# Antibody Fv substitutions against an Acinetobacter apis polyketide cyclase family protein

The target was a polyketide cyclase / dehydrase and lipid transport protein from Acinetobacter apis, possibly a single domain of it. All structures and binding effects here were computed, and none has been tested experimentally.

Target sequence: MGIQAKRLESDVWSRLMIQVLKNLVHHMKKHLFSATINTQVIIDRPCDQVWQHFQSVSSHPHWNHFLHFDRFPTQVDEQISVTLNHHQHTFKMTPQVTQFSEGLLAWKGKLFIHGLFNGYHQFKCQAINKNSTLFTQSEYFSGLLVPLFYRQVIQPTQAHFEQMNHAFKHYLESHH

Starting design: VH: QVQLQESGPGLVKPSQTLSLTCTVSAYSNTIIYYWNWIRQHPGKGLEWIGYINALGFTSYNPSLKSRVTISRDTSKNQFSLKLSSVTAADTAVYYCAREPAMEGALSWGQGTTLTVSS VL: DIQMTQSPSSLSASVGDRVTITCRASQNVYNDLAWYQQKPGKVPKPLIYSASNLQSGVPSRFSGSGSGTDFTLTISSLQPEDVATYFCHQLSYYGQTFGAGTKLELK

Predicted structure:
């Protein structure tokens, strides 16, 4: 009973994967798909203070319900553990840091084989003046599977970034 | 040019399960499309029922979710709607529609009328 | 679970008039909004996608504007063949919803 059910499920999965591969071959001569998300918020606090609090992982549970760092990275090429809360689902990832400097953190994550679905995530703080900061969070998605995951992954990420940015602004402006 | 054609029984009795099939013309590219069912109630309203994608992932209207199943038969270029425990409130014109994943106006089928009556 | 409030529910206008129809989303739908035209006895026809992009083959007197929660369909100079019901449609991850429609009639 259970063996037959798993075999039938595997057969359906195999046929679905074959159809996906056939569609990818059909699109091989087309341009690589991409999508970009850019979000920003103005925080009425000095830039060095905003970045200092962003680096303080112990403060994140008070405002950051979307994205959890095990620890803040210290250098380029470091692999870090990141947990994403996407509605009712939790995803654990090990992206690789690609940029790291004062007021800048970027990393690359991937799903499947390289080139099929990649995410390039960036956090940036820029001083507007001595008492105000532009906090930017962005993602660049690329790969042949981008259209397939647009509704489930890419589209909701815009809202998650904006919610995270506003929660961070509120936390800082209420406590500091 | 994609063409979508709905087929189904036309008349269903209360408490039965409605079953509809959408046949998609040749040359359909399934990876960049979401395959939808939508209904239009007598006199006006459009109501989204749900979609299925190339991996078999579904999304359903929360108000219908407990009664709806959408499935694909990739060997026949078809996708189907089942709606259980129908009542008179389920009387509508049912459309299938192709949704481009990233650039978003629907391509509508011809519609098929379903009446729920004793 | 995003509600779309469409207004007005009906309107009458004369040939040549500028017509404006609005939709308001209960939460941010960014630019993931489309407009459809439905004439009596016909299937819906797409007019606008991504809030402001004119569908191929649609006359240039139709335009869409807005983002976030507030959206507008405009007919710059009403023609007799524009008598129809118009629907907005939001296409979010959480589920799709349509406005209740706006019935446009000639005076």
């Amino acid at each position: 009973m259970g063996i037959q059910a798993k075999r039938l499920e595997s057969d359906v999965w195999s046929r679905l994967m074959i159809q996906v591969l056939k569609n990818l071959v059909h699109h091989m001569k087309k341009h690589l798909f991409s999508a970009t998300i850019n979000t920003q918020v103005i925080i009425d606090r000095p830039c060095d203070q905003v970045w200092q609090h962003f680096q303080s992982v112990s403060s994140h549970p008070h405002w950051n319900h979307f994205l959890h760092f095990d620890r803040f990275p210290t250098q380029v090429d470091e692999q870090i553990s990141v947990t994403l809360n996407h509605h009712q689902h939790t995803f654990k990832m090990t992206p690789q840091v690609t940029q790291f400097s004062e007021g800048l953190l970027a990393w690359k994550g991937k799903l499947f084989i390289h080139g099929l679905f990649n995410g390039y995530h960036q956090f940036k703080c820029q001083a507007i003046n001595k008492n105000s900061t532009l906090f930017t969070q962005s993602e660049y998605f690329s790969g042949l599977l981008v259209p397939l995951f647009y509704r489930q992954v890419i589209q909701p990420t815009q809202a998650h970034f904006e919610q995270m940015n506003h929660a961070f602004k509120h936390y800082l402006e209420s406590h500091h | 040019q994609v063409q979508l054609q709905e087929s189904g029984p036309g008349l269903v009795k209360p408490s039965q399960t409605l079953s509809l099939t959408c046949t998609v013309s040749a040359y359909s590219n399934t990876i960049i499309y979401y395959w939808n069912w939508i209904r239009q109630h007598p006199g006006k309203g459009l109501e989204w029922i749900g979609y299925i994608n190339a991996l078999g992932f579904t999304s359903y209207n929360p108000s219908l979710k407990s009664r709806v199943t959408i499935s694909r038969d990739t060997s026949k270029n078809q996708f189907s709607l089942k709606l259980s425990s129908v009542t008179a409130a389920d009387t509508a014109v049912y459309y299938c529609a192709r949704e481009p994943a990233m650039e978003g106006a629907l391509s509508w089928g011809q519609g098929t009328t379903l009446t729920v009556s004793s | 679970d995003i509600q779309m409030t469409q207004s007005p529910s009906s309107l009458s206008a004369s040939v040549g008039d500028r017509v404006t129809i609005t939709c308001r989303a209960s939460q941010n739908v960014y630019n993931d909004l489309a407009w459809y035209q439905q004439k009596p006895g016909k299937v819906p026809k797409p007019l606008i996608y991504s809030a402001s992009n004119l569908q191929s083959g649609v006359p240039s007197r139709f335009s869409g504007s807005g983002s976030g929660t507030d959206f507008t369909l405009t007919i710059s100079s009403l023609q007799p063949e524009d008598v129809a019901t118009y629907f907005c449609h939001q296409l979010s991850y959480y589920g799709q919803t349509f406005g209740a429609g706006t019935k446009l009639e000639l005076k």

Numbering runs sequentially along each chain, not by an antibody scheme.

The starting Fv sat mainly on the target's helical stretch from V146 to E162. VH I31, I32, N53, L55, A101 and M102 covered its hydrophobic end, around P147 and L148. VH E99 formed a salt bridge with target R151, while VL Y30, D32, L91 and Y93 met the more polar end, including Q155 and E162. This design was the first baseline.

## 1. VH F57I and VL Y93W

With VH F57I and VL Y93W, the modelled interaction got stronger. In CDR-H2, F57 had only grazed target Q152, whereas isoleucine packed against both F149 and Q152. In CDR-L3, tryptophan kept the backbone hydrogen bond to target Q155 and shifted its packing from Q152 to Q155. Either change could have improved the fit, and both entered the baseline.

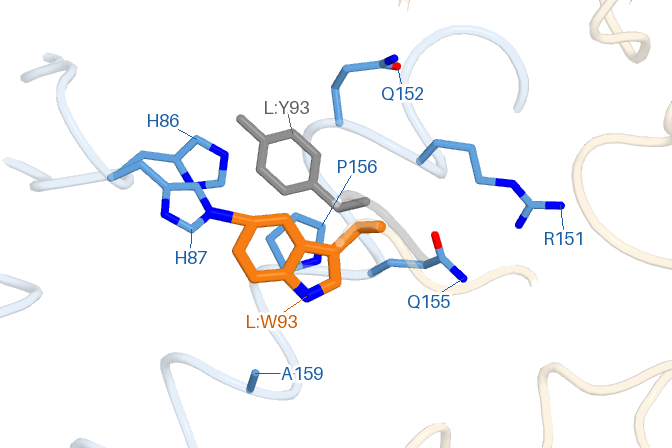
VL Y93W near target H87, Q152, Q155 and P156, with the old side chain gray, the new one orange and target residues blue. Only one of the repeated predictions is pictured each time, with dashes for its possible hydrogen bonds; the discussion ignores those that don't recur across predictions.

## 2. VH I57Y and VL Y30N

Combining VH I57Y with VL Y30N gave a poorer predicted binder. Tyrosine at VH 57 lost target F149 and barely reached Q152. The short asparagine in CDR-L1 gave up Y30's packing on target Q158 and E162 and its hydrogen bond to E162. Either loss could explain the result, and the baseline stood.

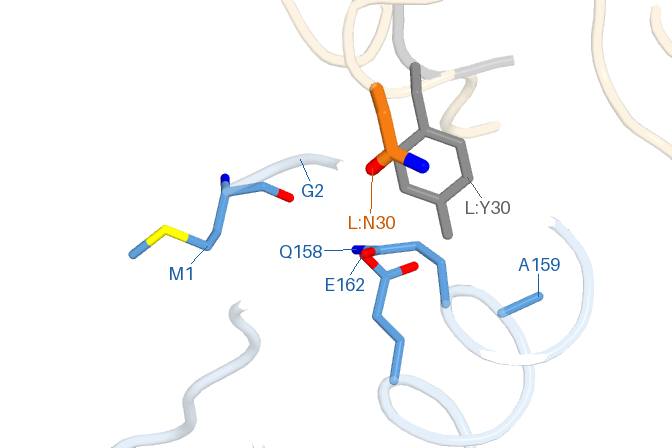
VL Y30N beside target Q158, A159 and E162.

## 3. VH Y34F and VH T58S

VH Y34F with VH T58S was computed to be highly unfavorable. Y34, in CDR-H1, had hydrogen-bonded to the target backbone around L148 and packed on R151, while T58 had only brushed Q152. Phenylalanine keeps the bulk without the hydroxyl, possibly leaving backbone groups buried and unpaired. No reliable pose emerged to check this, and the pair was dropped.

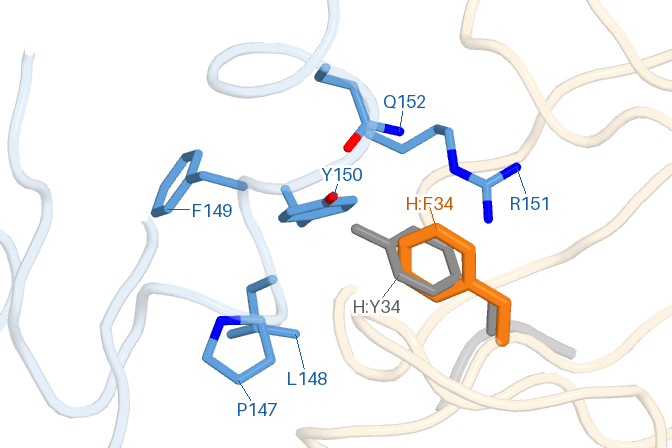
VH Y34F with target residues P147 through Q152.

## 4. VH P100R

VH P100R was expected to enhance affinity. The CDR-H3 proline had scarcely touched target R151, and arginine made no stable target contact. VL L91 gained packing and a backbone hydrogen bond with R151, while VH A101 lost its own bond there. The benefit may have been indirect, through loop shape. R100 was carried forward.

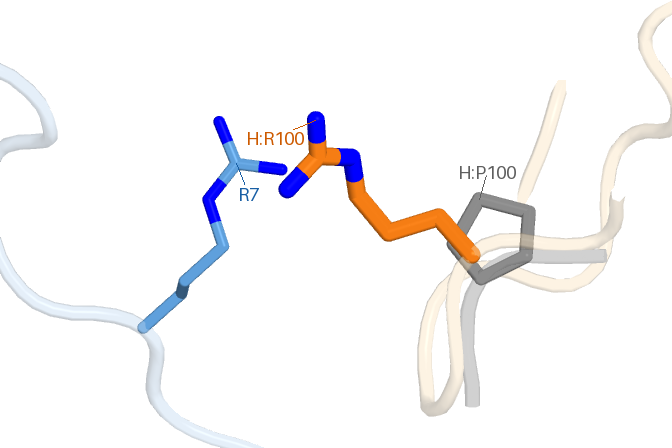
VH P100R and target R7, with the old binder overlaid on the new pose.

## 5. VH L55V and VH E103L

The modelled interaction got weaker with VH L55V and VH E103L. Leucine at CDR-H2 position 55 had spanned target L148 and F149, but the shorter valine reached only L148. Position 103, previously without a lasting contact, just grazed target L32. Lost hydrophobic coverage was a plausible cause, though not isolated. Neither was kept.

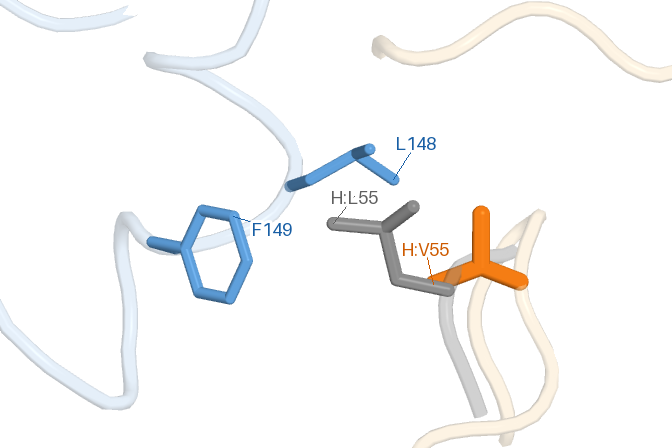
VH L55V next to target L148 and F149.

## 6. VH L55Y

On its own, VH L55Y was predicted to be harmful. Tyrosine still packed on target L148 and F149, but VH I31 lost target L144 and VL W93 lost its backbone bond to Q155. The larger ring may have disturbed the seating of the Fv, and leucine stayed.

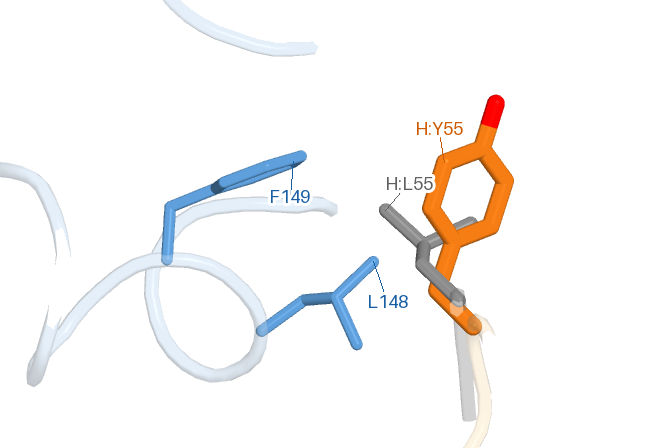
VH L55Y alongside target L148 and F149.

## 7. VH Y34N

VH Y34N produced a better predicted binder. Asparagine gave up tyrosine's hydrogen bonds to the target backbone and only skimmed R151. The pose shifted, and VH I32 gained packing on target L32. The local contacts did not explain the improvement, though a small polar residue may have let the Fv settle differently. This became the baseline.

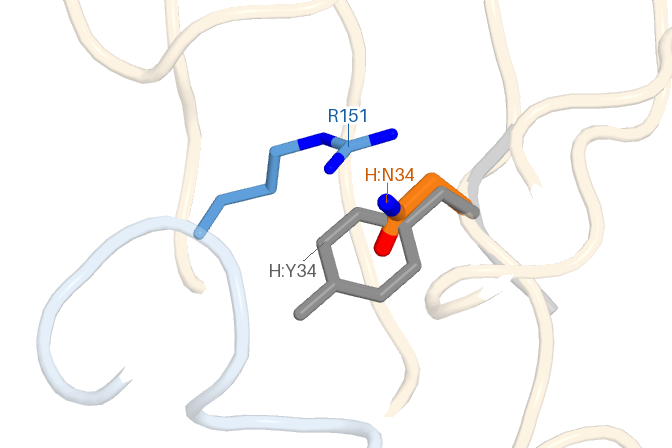
VH Y34N near target R151, with the old binder superimposed on the new pose.

## 8. VH L55I and VH M102N

Together, VH L55I and VH M102N were expected to reduce affinity sharply. Isoleucine retained target L148 and F149. In CDR-H3, methionine had lain against target V146, P147 and Y150, but asparagine lost V146, and the pose moved. A polar amide probably suited this nonpolar patch poorly, although branching at 55 may have contributed. Both were discarded.

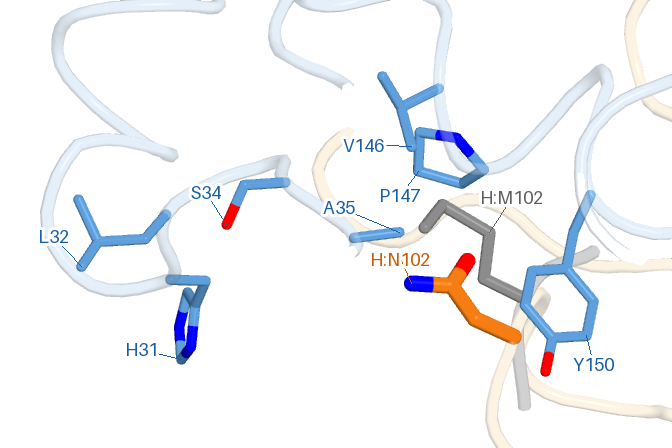
VH M102N among target V146, P147 and Y150.

## 9. VH T30L and VH I32A

VH T30L plus VH I32A was predicted to be harmless but no help. Neither side chain at 30 held a target contact. Alanine at 32 lost target L32 and most of its contact with P147, suggesting that this CDR-H1 packing mattered little. The baseline was unchanged.

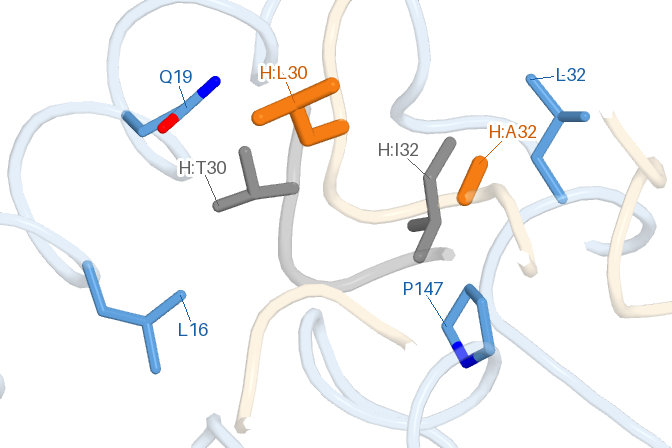
VH I32A and T30L with target L16, Q19, L32 and P147.

## 10. VH M102V

VH M102V was computed to be unfavorable. Valine kept target P147 and Y150, picked up K30 and H31, and made a backbone hydrogen bond to K30. Like asparagine, however, it lost V146, suggesting that methionine's reach was worth more than the added contacts. Methionine remained.

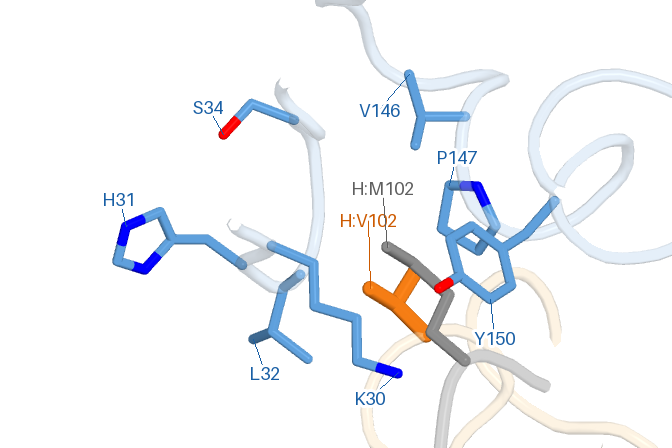
VH M102V with target K30, H31, V146, P147 and Y150.

## 11. VH I32A and VL S92N

Predicted binding was essentially unchanged by VH I32A with VL S92N. Alanine again shed packing on target L32 and P147. In CDR-L3, asparagine touched target Q155 as lightly as serine had, and VL D32 lost a hydrogen bond to Y150. These losses appeared tolerable, but the candidate was not adopted.

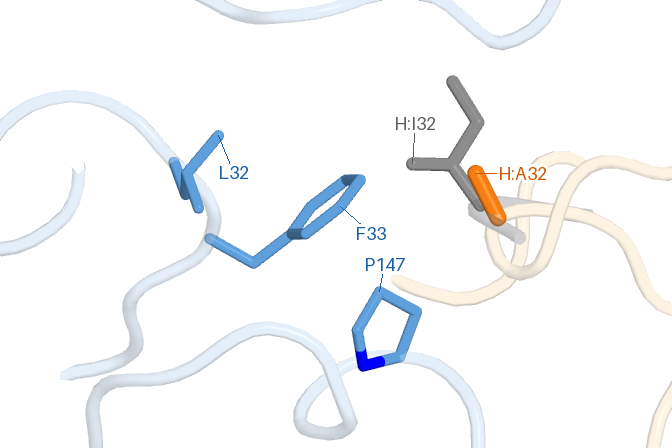
VH I32A near target L32, F33 and P147.

## 12. VH N53Y

VH N53Y made a far poorer predicted binder. The CDR-H2 asparagine had packed on target L148 and hydrogen-bonded to its backbone, and tyrosine kept only the packing. VH L55 and I57 both lost target F149, and I57 also lost Q152. The ring probably pushed the loop off the helix, so N53 stayed.

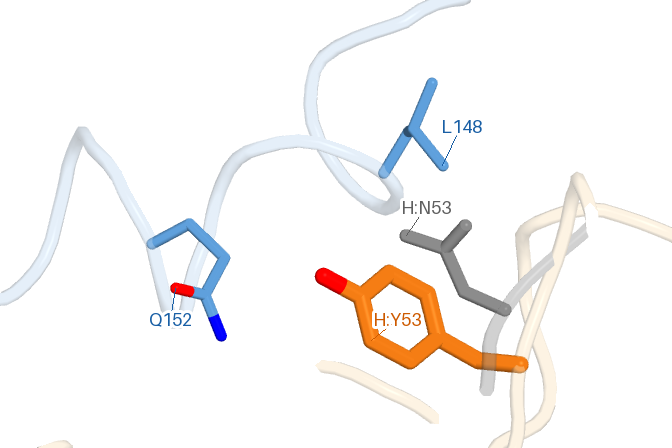
VH N53Y beside target L148 and Q152.

## 13. VH N34W

VH N34W weakened the modelled interaction. Where asparagine had hardly touched the target, tryptophan packed on L148, Y150 and R151 and hydrogen-bonded to the P147 backbone. As with tyrosine, richer contacts ranked below asparagine, perhaps because a ring here hindered the fit elsewhere. N34 was retained.

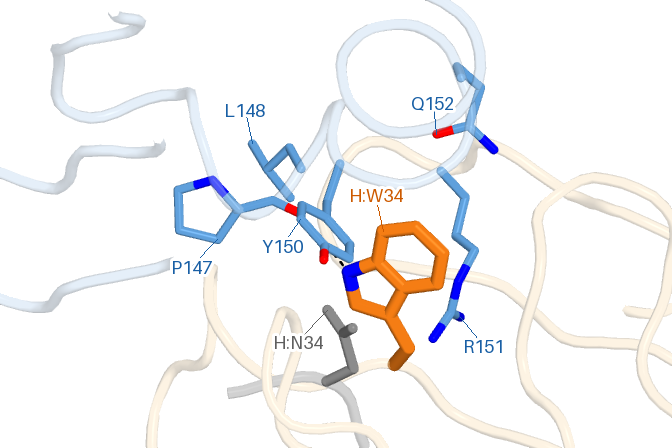
VH N34W against target P147, L148, Y150 and R151.

## 14. VH L55D and VH M102F

The pairing of VH L55D and VH M102F was predicted to be very harmful. No dependable pose was found, so new contacts could not be read. Aspartate put a charge where leucine had covered target L148 and F149, and phenylalanine put a rigid ring where methionine had met V146, P147 and Y150. Either could have been responsible, and neither was kept.

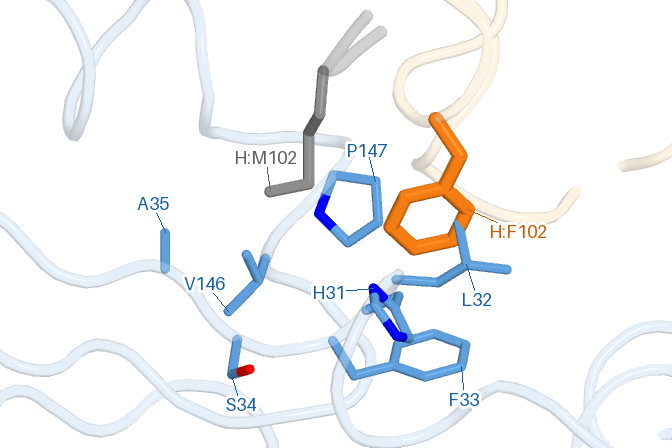
VH M102F near target F33, V146 and P147, with the variant overlaid on the earlier design's pose.

## 15. VL S92N and VL Y94E

VL S92N with VL Y94E was computed to be favorable. N92 again only brushed target Q155, and VL D32 again lost its bond to Y150. In CDR-L3, Y94 had lacked a persistent contact, whereas glutamate packed on target H87, a plausible polar partner. Candidate 11 hinted that E94 mattered more, but it was not tried alone. Both joined the baseline.

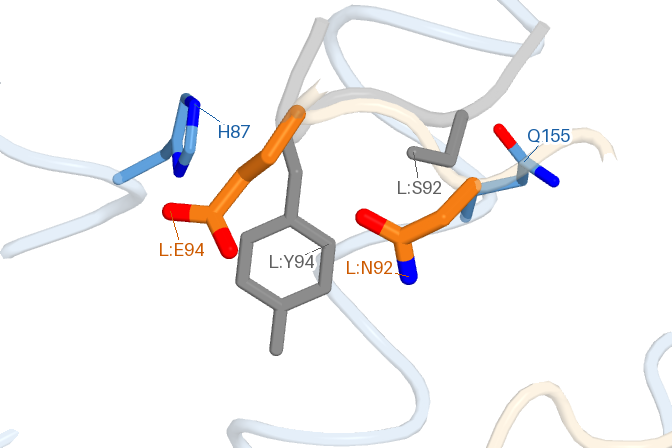
VL S92N and Y94E with target H87 and Q155.

## 16. VH I31V and VL L91T

VH I31V and VL L91T were together expected to reduce affinity. In CDR-H1, valine lost isoleucine's packing on target F33 and barely met L148. Threonine kept the CDR-L3 backbone bonds to target R151 and Q155 but traded packing on R151 for a hydrogen bond. VL E94 also left H87. Reduced nonpolar contact at either site may have been the cost, and the baseline held.

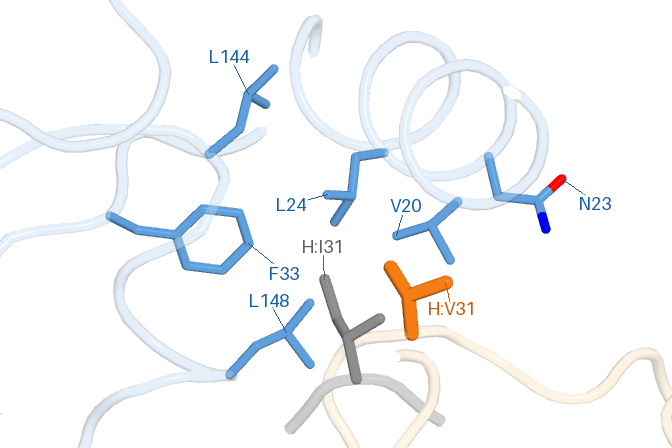
VH I31V among target V20, L24, F33 and L148.

## 17. VH I32V and VL Y30W

VH I32V with VL Y30W was computed to be about neutral. Valine kept target F33 but lost P147. Tryptophan preserved tyrosine's packing on target Q158 and E162 and its hydrogen bond to E162, and added A159. VH L55 gained target V20, while VL E94 lost H87. Gains and losses may have cancelled, and the baseline stayed.

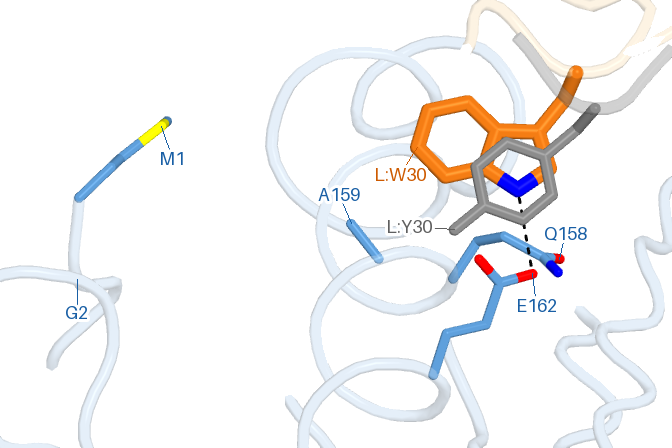
VL Y30W beside target Q158, A159 and E162.

## The final design

Candidate 15 was the best overall, a far better predicted binder than the start, with a confidently modelled interface. It carried VH Y34N, F57I and P100R, and VL S92N, Y93W and Y94E.

Final design: VH: QVQLQESGPGLVKPSQTLSLTCTVSAYSNTIIYNWNWIRQHPGKGLEWIGYINALGITSYNPSLKSRVTISRDTSKNQFSLKLSSVTAADTAVYYCARERAMEGALSWGQGTTLTVSS VL: DIQMTQSPSSLSASVGDRVTITCRASQNVYNDLAWYQQKPGKVPKPLIYSASNLQSGVPSRFSGSGSGTDFTLTISSLQPEDVATYFCHQLNWEGQTFGAGTKLELK

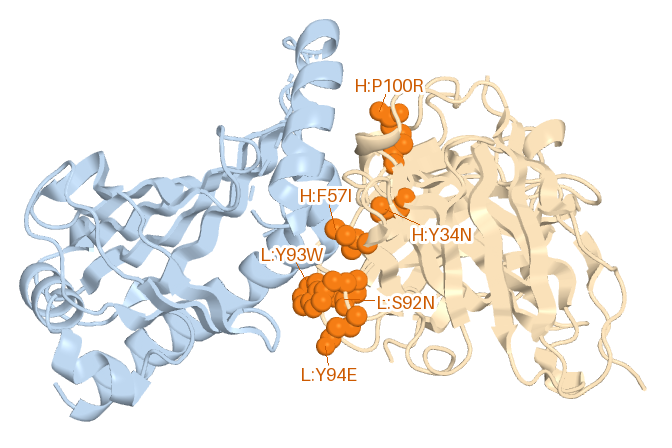
The final complex, with the target pale blue, the binder pale orange and side chains that differ from the start as orange spheres.

## What the target wants

The predictions favor aliphatic coverage of the target's hydrophobic patch: VH I31 on F33 and L148, L55 on L148 and F149, I57 on F149 and Q152, and a long, flexible M102 across V146, P147 and Y150. They also favor asparagine at VH 53, bonded to the L148 backbone, and at VH 34, where it left room. VH R100 helped without a stable contact, and VH 32 tolerated smaller residues.

Toward the polar end, the best model paired VH E99 with target R151, VL D32 with Q155, and the VL L91 backbone with both. It placed VL W93 over Q155, P156 and A159, VL E94 at H87, and a hydrogen-bonding aromatic at VL 30 against E162. These preferences are less certain, being untested or changed only in pairs.

The predictions argue against rings at VH 34, 53 and 55, shortening VH 102, and, more tentatively, polar or charged groups on the hydrophobic patch. Extra contacts alone did not reliably improve predicted binding.